The site on 2-hydroxychromene-2-carboxylate isomerase from Gammaproteobacteria poses a mixed chemical problem. Loops crowded with acidic and basic side chains lie beside helices that expose a small nonpolar patch. A binder has to cover that patch while compensating the charged groups it takes out of water.

Target sequence: MTSSIPKIIHYFDYKSPYAYLAQEEVFRLHVDTGQNVEWLPHTLDIPSFLGAAELDASGNDLIQTRNAHQWRRVKYSYMDCRREANRRGLTLRGPRKIFDSSVAHIGFLYAKQHGDFKNYHQLVFEQFWQRKLDIEDPTAIQSALQQSGIDANGFVKYLSRNGPDELRQIQQHAEASGVFGVPSYLIGDELFWGGEHIGHIRELSGLKPSGLELPGLKPPGLEQ

Starting nanobody (VHH), 122 residues: DVQLVESGGGLVQAGGSLRLSCAASGFDIALFRLYWGRQAPGKGREWVSGIRMILNRKAYASSVKGRFTISRDNAKNTLYLQMNNLKPEDTALYYCARKVSGADPFERKFYWGQGTQVTVSS

Computed backbone of the complex, before any changes:
């Protein structure tokens, strides 16, 4: 009757390529634990630790505060994520700027309150990483809610009233719990950062490996 | 119609302060990323500061960091730039901007105000 472990709080950010790549395994974990996952957004402040970069239509820097180390970290992250995306046949197209995902995250909170958020969650991740969705545009997010089967008539009101406060409270609690990056998982007071921990979390939940585990840093299909 | 109207410019001596305002209409400033930029005569546009939506995270060009503060008052739908310890090189036309939303979500077009002149004398 009672789960053997506390609820698994999963923190995500739509602008994180690692969170994008993790979403399938998180939904599988949710099903396999008997609905024991709680999704919460965590809006990363990328410029505070990786600097900011924004390009004009010709590719020239419009805003650039990123040092050489930050550039190497960003380049590695995209190379690493691209290897995994290619293995799975997924599209992962790096954006031309660091987007503010907070409006899209309020859209997630709205979807969660007004129906099943799964279609919205998948649609926003997929279209953002295909460069088809401006996650900063409230009208685009309202359309994503509607396309996901959610009655979005109340979204603009929610966005201008309760939504921001709810997002801020979630953000503050995550930071107080030690969350610094996504994807992450909080179980009781124990924090796991990174998708590689899903196998351990499954073991803690009394589950078998998912069968979707990565074989390592150089999976058999990457040479192709 | 999206409209941005700047005010608060003027003549000030070096070391002085000014507060610029950007009155917005046609949209809710709390929901959009907003910018201050400037343009000195004969020079290109220079990014000065930005404020992100919702969580109000702020960024500054290195030339103004520590001297300028961006803020907004959502009830008045107004963006501000507090400019302290002004220098002659801060002399420019100052304008606020908001990204244009559209069919190409990665298009980098902006609504711009007409600007307010800041002149810093020695």
């Amino acid at each position: 009757m009672t789960s053997s472990i506390p609820k698994i709080i999963h923190y995500f950010d739509y602008k994180s390529p690692y969170a994008y790549l993790a979403q399938e395994e998180v939904f599988r974990l949710h099903v396999d634990t008997g609905q024991n996952v709680e999704w919460l957004p965590h809006t990363l402040d990328i410029p505070s630790f990786l600097g900011a970069a924004e390009l004009d239509a010709s590719g020239n820097d419009l805003i650039q505060t990123r040092n050489a180390h930050q550039w190497r970290r960003v380049k590695y992250s995209y190379m690493d994520c691209r290897r995994e995306a290619n293995r799975r046949g997924l599209t992962l197209r790096g954006p031309r700027k660091i987007f503010d995902s907070s409006v899209a995250h309020i859209g997630f909170l709205y979807a969660k309150q007004h129906g099943d958020f799964k279609n919205y969650h998948q649609l926003v991740f997929e279209q953002f990483w295909q460069r088809k969705l401006d996650i900063e545009d409230p009208t685009a997010i309202q359309s994503a809610l509607q396309q996901s089967g959610i009655d979005a008539n109340g979204f603009v009101k929610y966005l201008s009233r309760n939504g921001p406060d709810e997002l801020r409270q979630i953000q503050q609690h995550a930071e107080a719990s030690g969350v610094f990056g996504v994807p992450s998982y909080l179980i009781g007071d124990e924090l796991f950062w990174g998708g590689e921990h899903i196998g351990h979390i499954r073991e803690l939940s009394g589950l078998k490996p998912s069968g979707l585990e990565l074989p390592g840093l150089k999976p058999p299909g990457l040479e192709q | 119609d999206v409209q941005l109207v700047e005010s608060g410019g003027g003549l000030v001596q070096a070391g002085g302060s000014l507060r610029l305002s950007c009155a917005a209409s046609g949209f809710d400033i709390a929901l959009f990323r907003l910018y201050w930029g400037r343009q000195a005569p004969g020079k290109g546009r220079e990014w000065v500061s930005g404020i992100r939506m919702i969580l109000n995270r702020k960024a500054y060009a290195s030339s103004v960091k520590g001297r300028f503060t961006i803020s907004r008052d959502n009830a008045k739908n107004t963006l501000y730039l507090q400019m302290n310890n002004l220098k002659p090189e801060d002399t420019a036309l100052y304008y606020c901007a908001r990204k244009v939303s559209g069919a190409d979500p990665f298009e980098r077009k902006f609504y711009w105000g007409q600007g307010t002149q800041v002149t810093v004398s020695s």

Every structure here is predicted, and every outcome is computed from those structures rather than measured. Residues are numbered sequentially along each chain, not by an antibody scheme.

## Step 1: R57Q

The complex bearing R57Q in CDR2 is likely far looser than the starting one. Binder Arg57 forms a salt bridge with target Asp45 and hydrogen-bonds to the backbone of Thr43 and Leu44. Glutamine is shorter and neutral, so it probably cannot maintain this network, though the variant has no reliable pose to inspect. The start remains the working design.

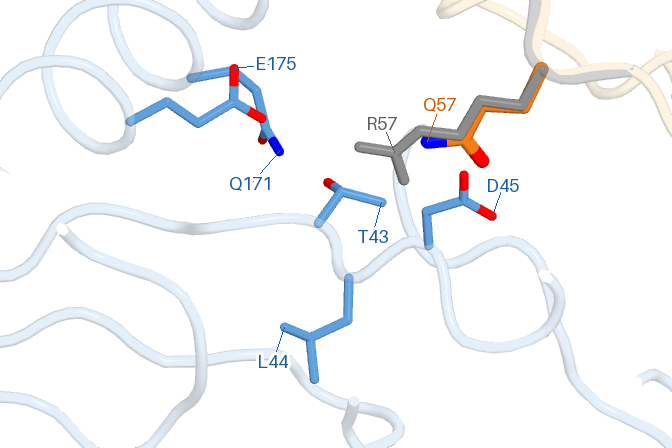
R57Q near target Thr43, Leu44 and Asp45, with the old side chain gray, the new one orange and target residues blue. Each close-up shows one of several predicted models, with close polar atoms joined by dashes; the discussion ignores those that don't recur across predictions.

## Step 2: R33F, R57F, R108Q

Following R33F, R57F and R108Q, one in each CDR, predicted binding is reduced. Besides the Arg57 network, this puts at risk the salt bridge from binder Arg33 to target Glu136 and the hydrogen bonds from binder Arg108 to the target backbone at Leu55 and Arg96. The variant's placement is uncertain, and no single mutation can be blamed. All three are dropped.

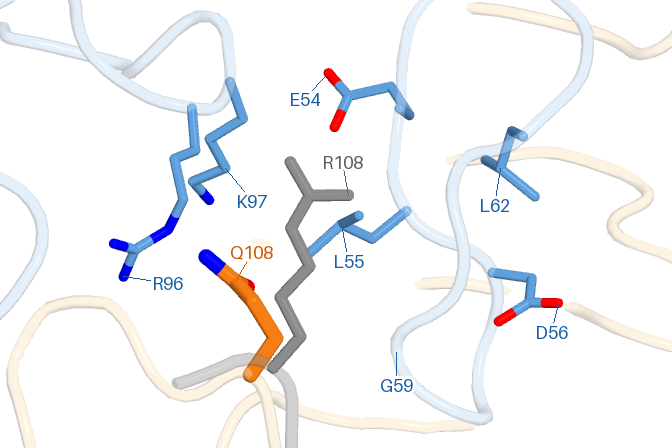
R108Q beside target Glu54, Leu55, Asp56 and Arg96.

## Step 3: M53A

Once M53A is made in CDR2, the modelled interaction is strengthened. Binder Met53 lies against target Asp100, Val103 and Glu136. Alanine gives up that packing, keeps the backbone hydrogen bond to Asp100 and adds one to target Ser102. Removing bulk may let the loop's backbone settle closer. M53A enters the working design.

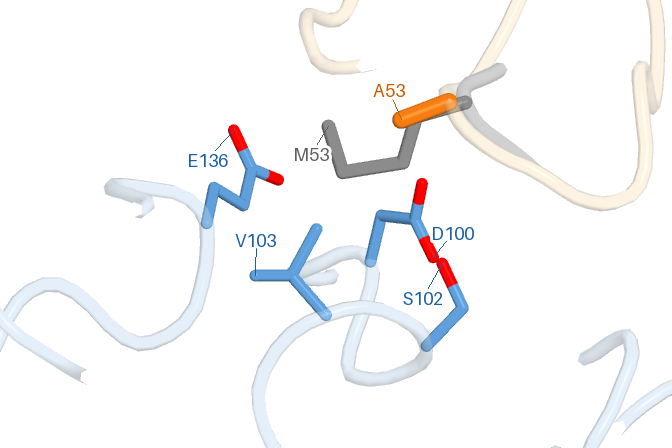
M53A among target Asp100, Ser102, Val103 and Glu136.

## Step 4: I54L

With I54L in CDR2, the complex is likely much looser than with the working design. Binder Ile54 nestles against target Ser102, Ile106 and Pro164, and its backbone hydrogen-bonds to Arg168. The leucine variant cannot be placed with confidence. Since the two residues are isomers, shape probably matters here beyond hydrophobicity. Ile54 stays.

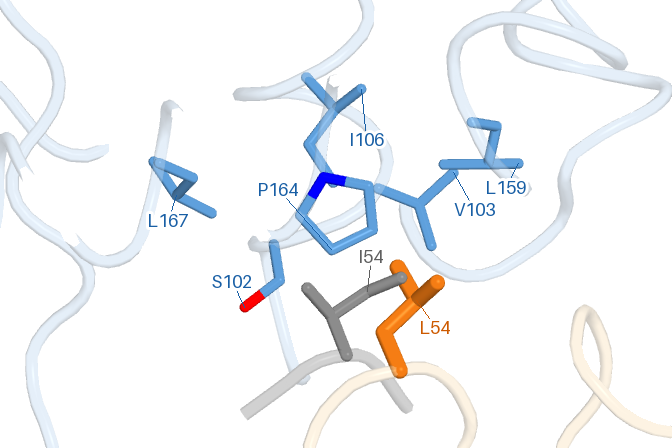
I54L near target Ser102, Val103, Ile106 and Pro164.

## Step 5: R57K

Following R57K, computed binding falls sharply. In the working design, binder Arg57 rests on target Asp45 and still bonds to the backbone of Thr43 and Leu44. Lysine retains the charge yet yields no dependable pose. Together with R57Q, this suggests a need for arginine's reach and multiple hydrogen-bond donors. Arg57 is retained.

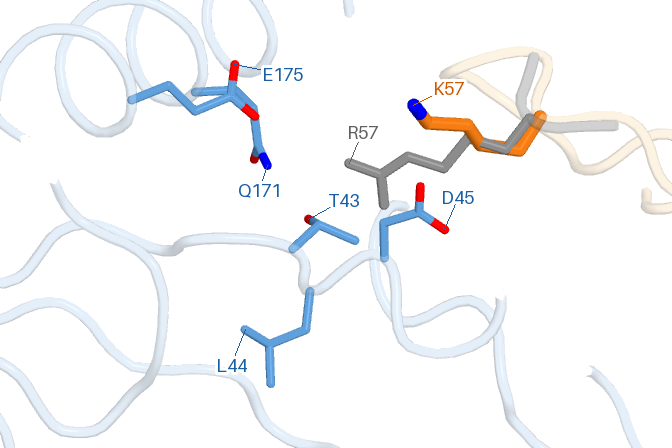
R57K beside target Thr43, Leu44 and Asp45.

## Step 6: I54D, K99Q, A103Q

Once I54D in CDR2 and K99Q and A103Q in CDR3 are made, the predicted interaction is severely undermined. Asp54 would bring a carboxylate to the nonpolar patch, and Gln99 cannot replace the salt bridge from binder Lys99 to target Asp134. Binder Ala103 only grazes target Lys132. Burying a charge is a plausible cause, but the pose is unresolved and the effects cannot be separated. None is kept.

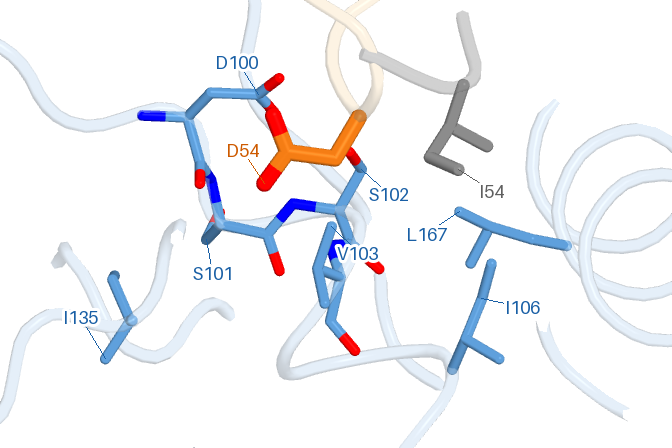
I54D, with the variant laid onto the earlier design's pose, near target Ser102, Val103 and Ile106.

## Step 7: K99H

The complex bearing K99H is likely about as tight as before. The salt bridge to target Asp134 disappears, and histidine only brushes Asp134 and Lys97. That ion pair apparently adds little net benefit, perhaps because the nearby positive charge of target Lys97 offsets it. The working design keeps Lys99.

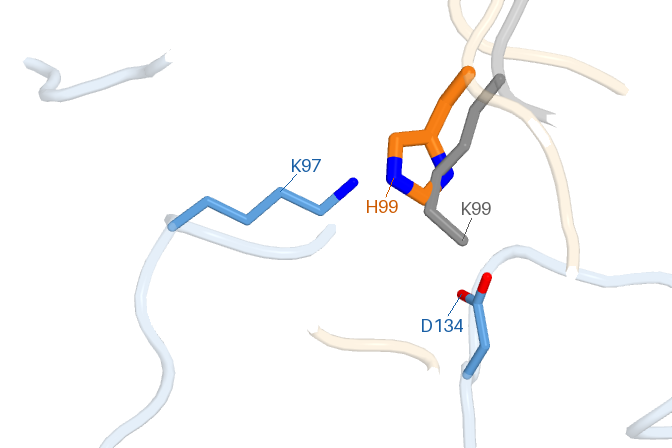
K99H near target Lys97 and Asp134.

## Step 8: D104G

Following D104G in CDR3, predicted binding is enhanced. Binder Asp104 has no lasting contact, and glycine merely skims target Asp134. Elsewhere, the backbone of binder Gly102 gains a hydrogen bond to target Asp137, and binder Arg57 recovers its salt bridge with Asp45. Glycine may free the loop to adjust while removing a negative charge near an acidic stretch. D104G is carried forward.

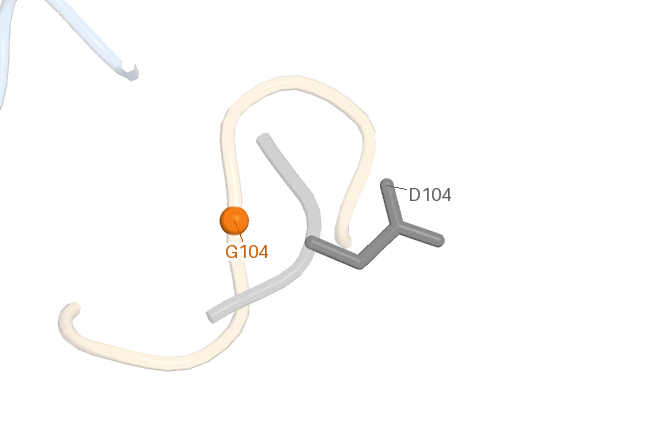
D104G, with no target residue close enough to be drawn.

## Step 9: D28I

Once D28I is made in CDR1, the modelled interaction is essentially preserved. Either side chain makes only glancing contact with target Ser160, which suggests a rim position where nonpolar bulk finds little to cover. Asp28 stays.

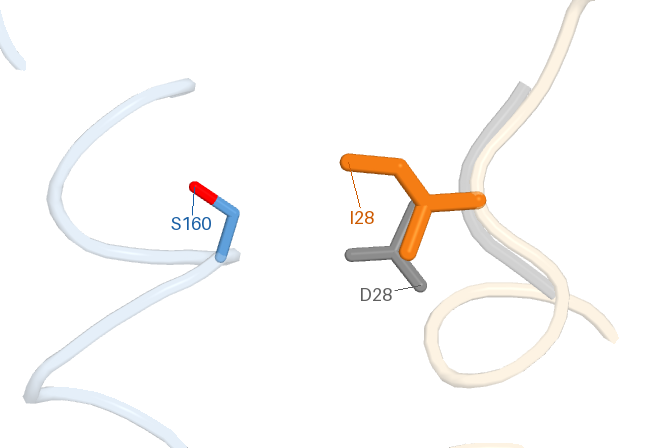
D28I beside target Ser160.

## Step 10: L31I, F32Y, F106Y

With L31I and F32Y in CDR1 and F106Y in CDR3, the complex is likely tighter. Binder Ile31 keeps leucine's contact with target Leu159 and adds Pro138 and Ser160, while Tyr32 sits on Pro138 as phenylalanine does. Binder Tyr106 retains the ring's packing against target Arg96, Phe99 and Arg131 and gains a hydrogen bond to the Arg96 backbone, presumably through its hydroxyl.

The pose also shifts. Binder Trp47 moves from target Ile63 to Gly59, binder Arg52 pairs with target Asp61, and binder Ala59 meets target Ala53. Binder Arg33 loses its bonds to target Ile98 and Glu136. The gain cannot be assigned to one mutation, and all three join the working design.

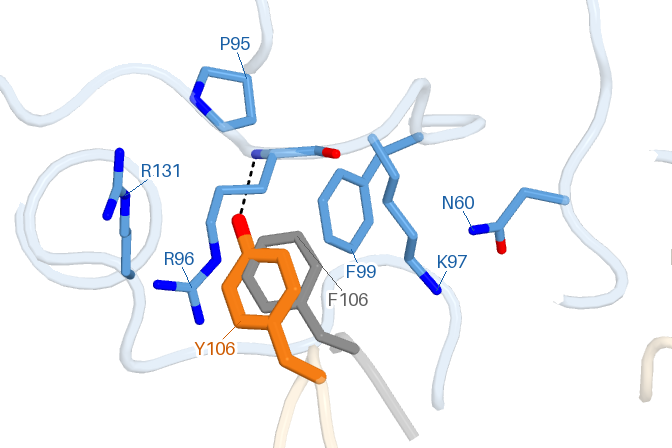
F106Y among target Arg96, Phe99 and Arg131.

## Step 11: F110Y

Following F110Y in CDR3, computed binding is about the same. Neither ring engages the target consistently, so the hydroxyl appears to have no partner there. A new contact between binder Arg57 and target Phe49 brings no evident benefit. Phe110 is retained.

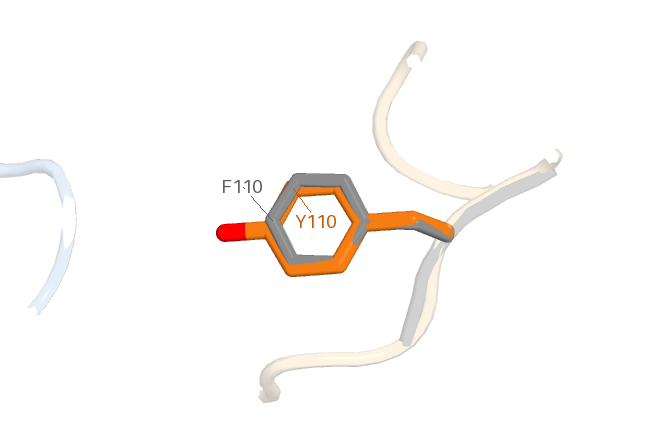
F110Y, with no target residue near enough to show.

## Step 12: S101K, G102Y, G104R

Once S101K, G102Y and G104R are made in CDR3, the predicted interaction is greatly weakened. Binder Lys101 still touches target Thr139 but lacks serine's hydrogen bond to it. Tyr102 keeps the backbone bond to target Asp137 and adds packing on Thr139, while Arg104 loses glycine's faint contact with Asp134. These modest changes do not fully explain the drop, although replacing two glycines with bulky residues may strain the loop. The set is discarded.

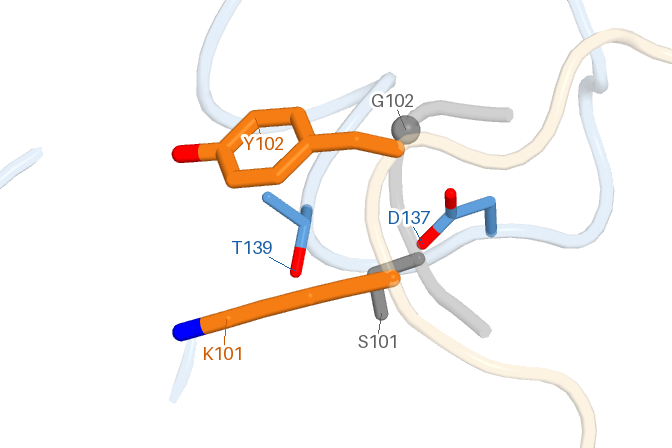
S101K and G102Y beside target Asp137 and Thr139.

## Step 13: Y32L

The complex bearing Y32L is likely no tighter or looser than with the working design. Leucine covers target Pro138 as tyrosine does, so an aromatic ring seems unnecessary. Binder Arg33 regains target Glu136 and binder Leu55 meets target Thr43 and Arg168, while binder Ile31 loses Ser160. Tyr32 stays.

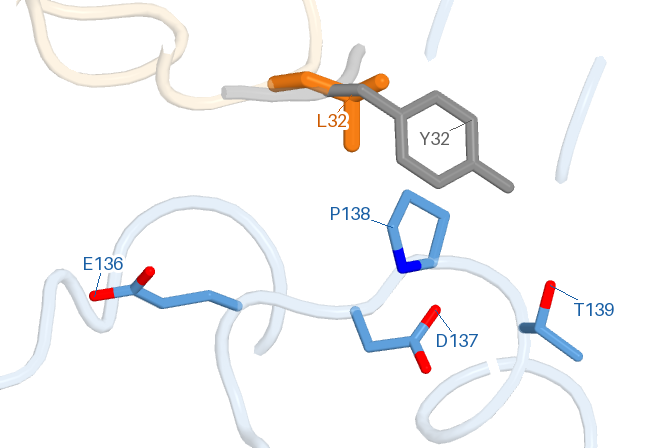
Y32L near target Glu136, Asp137, Pro138 and Thr139.

## Step 14: N56G

Following N56G in CDR2, predicted binding is enhanced. Neither residue holds a contact with the target, so the effect is probably indirect, perhaps through a turn that glycine adopts more easily. Binder Asp28 gains a hydrogen bond to target Ser160, Arg33 pairs again with target Glu136, and the Pro105 backbone bonds to target Lys97. N56G is kept.

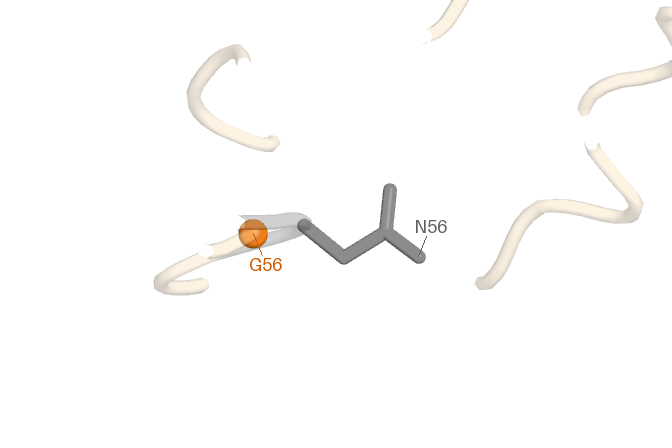
N56G, with no target residue within drawing range.

## What this target wants

The best design combines L31I, F32Y, M53A, N56G, D104G and F106Y. It is predicted to bind far better than the start, with a confidently modelled interface.

Final sequence: DVQLVESGGGLVQAGGSLRLSCAASGFDIAIYRLYWGRQAPGKGREWVSGIRAILGRKAYASSVKGRFTISRDNAKNTLYLQMNNLKPEDTALYYCARKVSGAGPYERKFYWGQGTQVTVSS

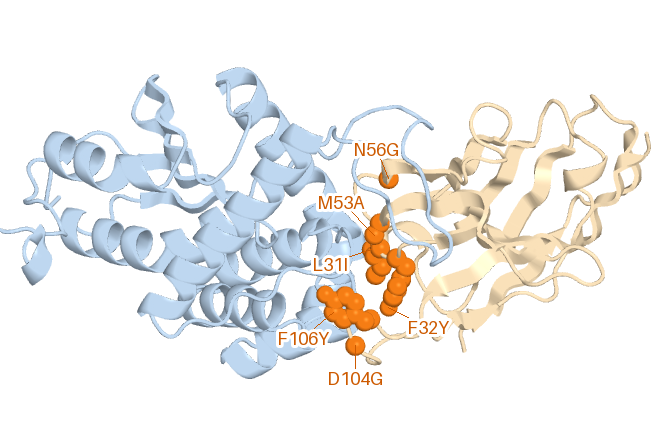
The whole final complex, with the target pale blue, the binder pale orange and side chains that differ from the start as orange spheres.

The predictions favor closely fitted nonpolar side chains on the target's helices. Binder Ile54 covers Val103, Ile106, Leu159 and Pro164, while binder Ile31 and either tyrosine or leucine at 32 cover Pro138. On the target's loops, binder Pro105 and Tyr106 both lie against Phe99 and add hydrogen bonds. Binder Arg33 and Arg52 answer the negative charge of target Asp61, with Arg33 also reaching Glu136, whereas the Lys99 salt bridge appears replaceable.

Small residues are favored within the binding loops: alanine at 53 and glycine at 56 and 104. Arginine at 57 is strongly preferred to glutamine or lysine in the earlier pose, though it is not among the final contacts. The predictions argue against leucine at 54, and against the combinations that put aspartate there, remove the arginines at 33, 57 and 108, or crowd positions 101, 102 and 104 with large side chains.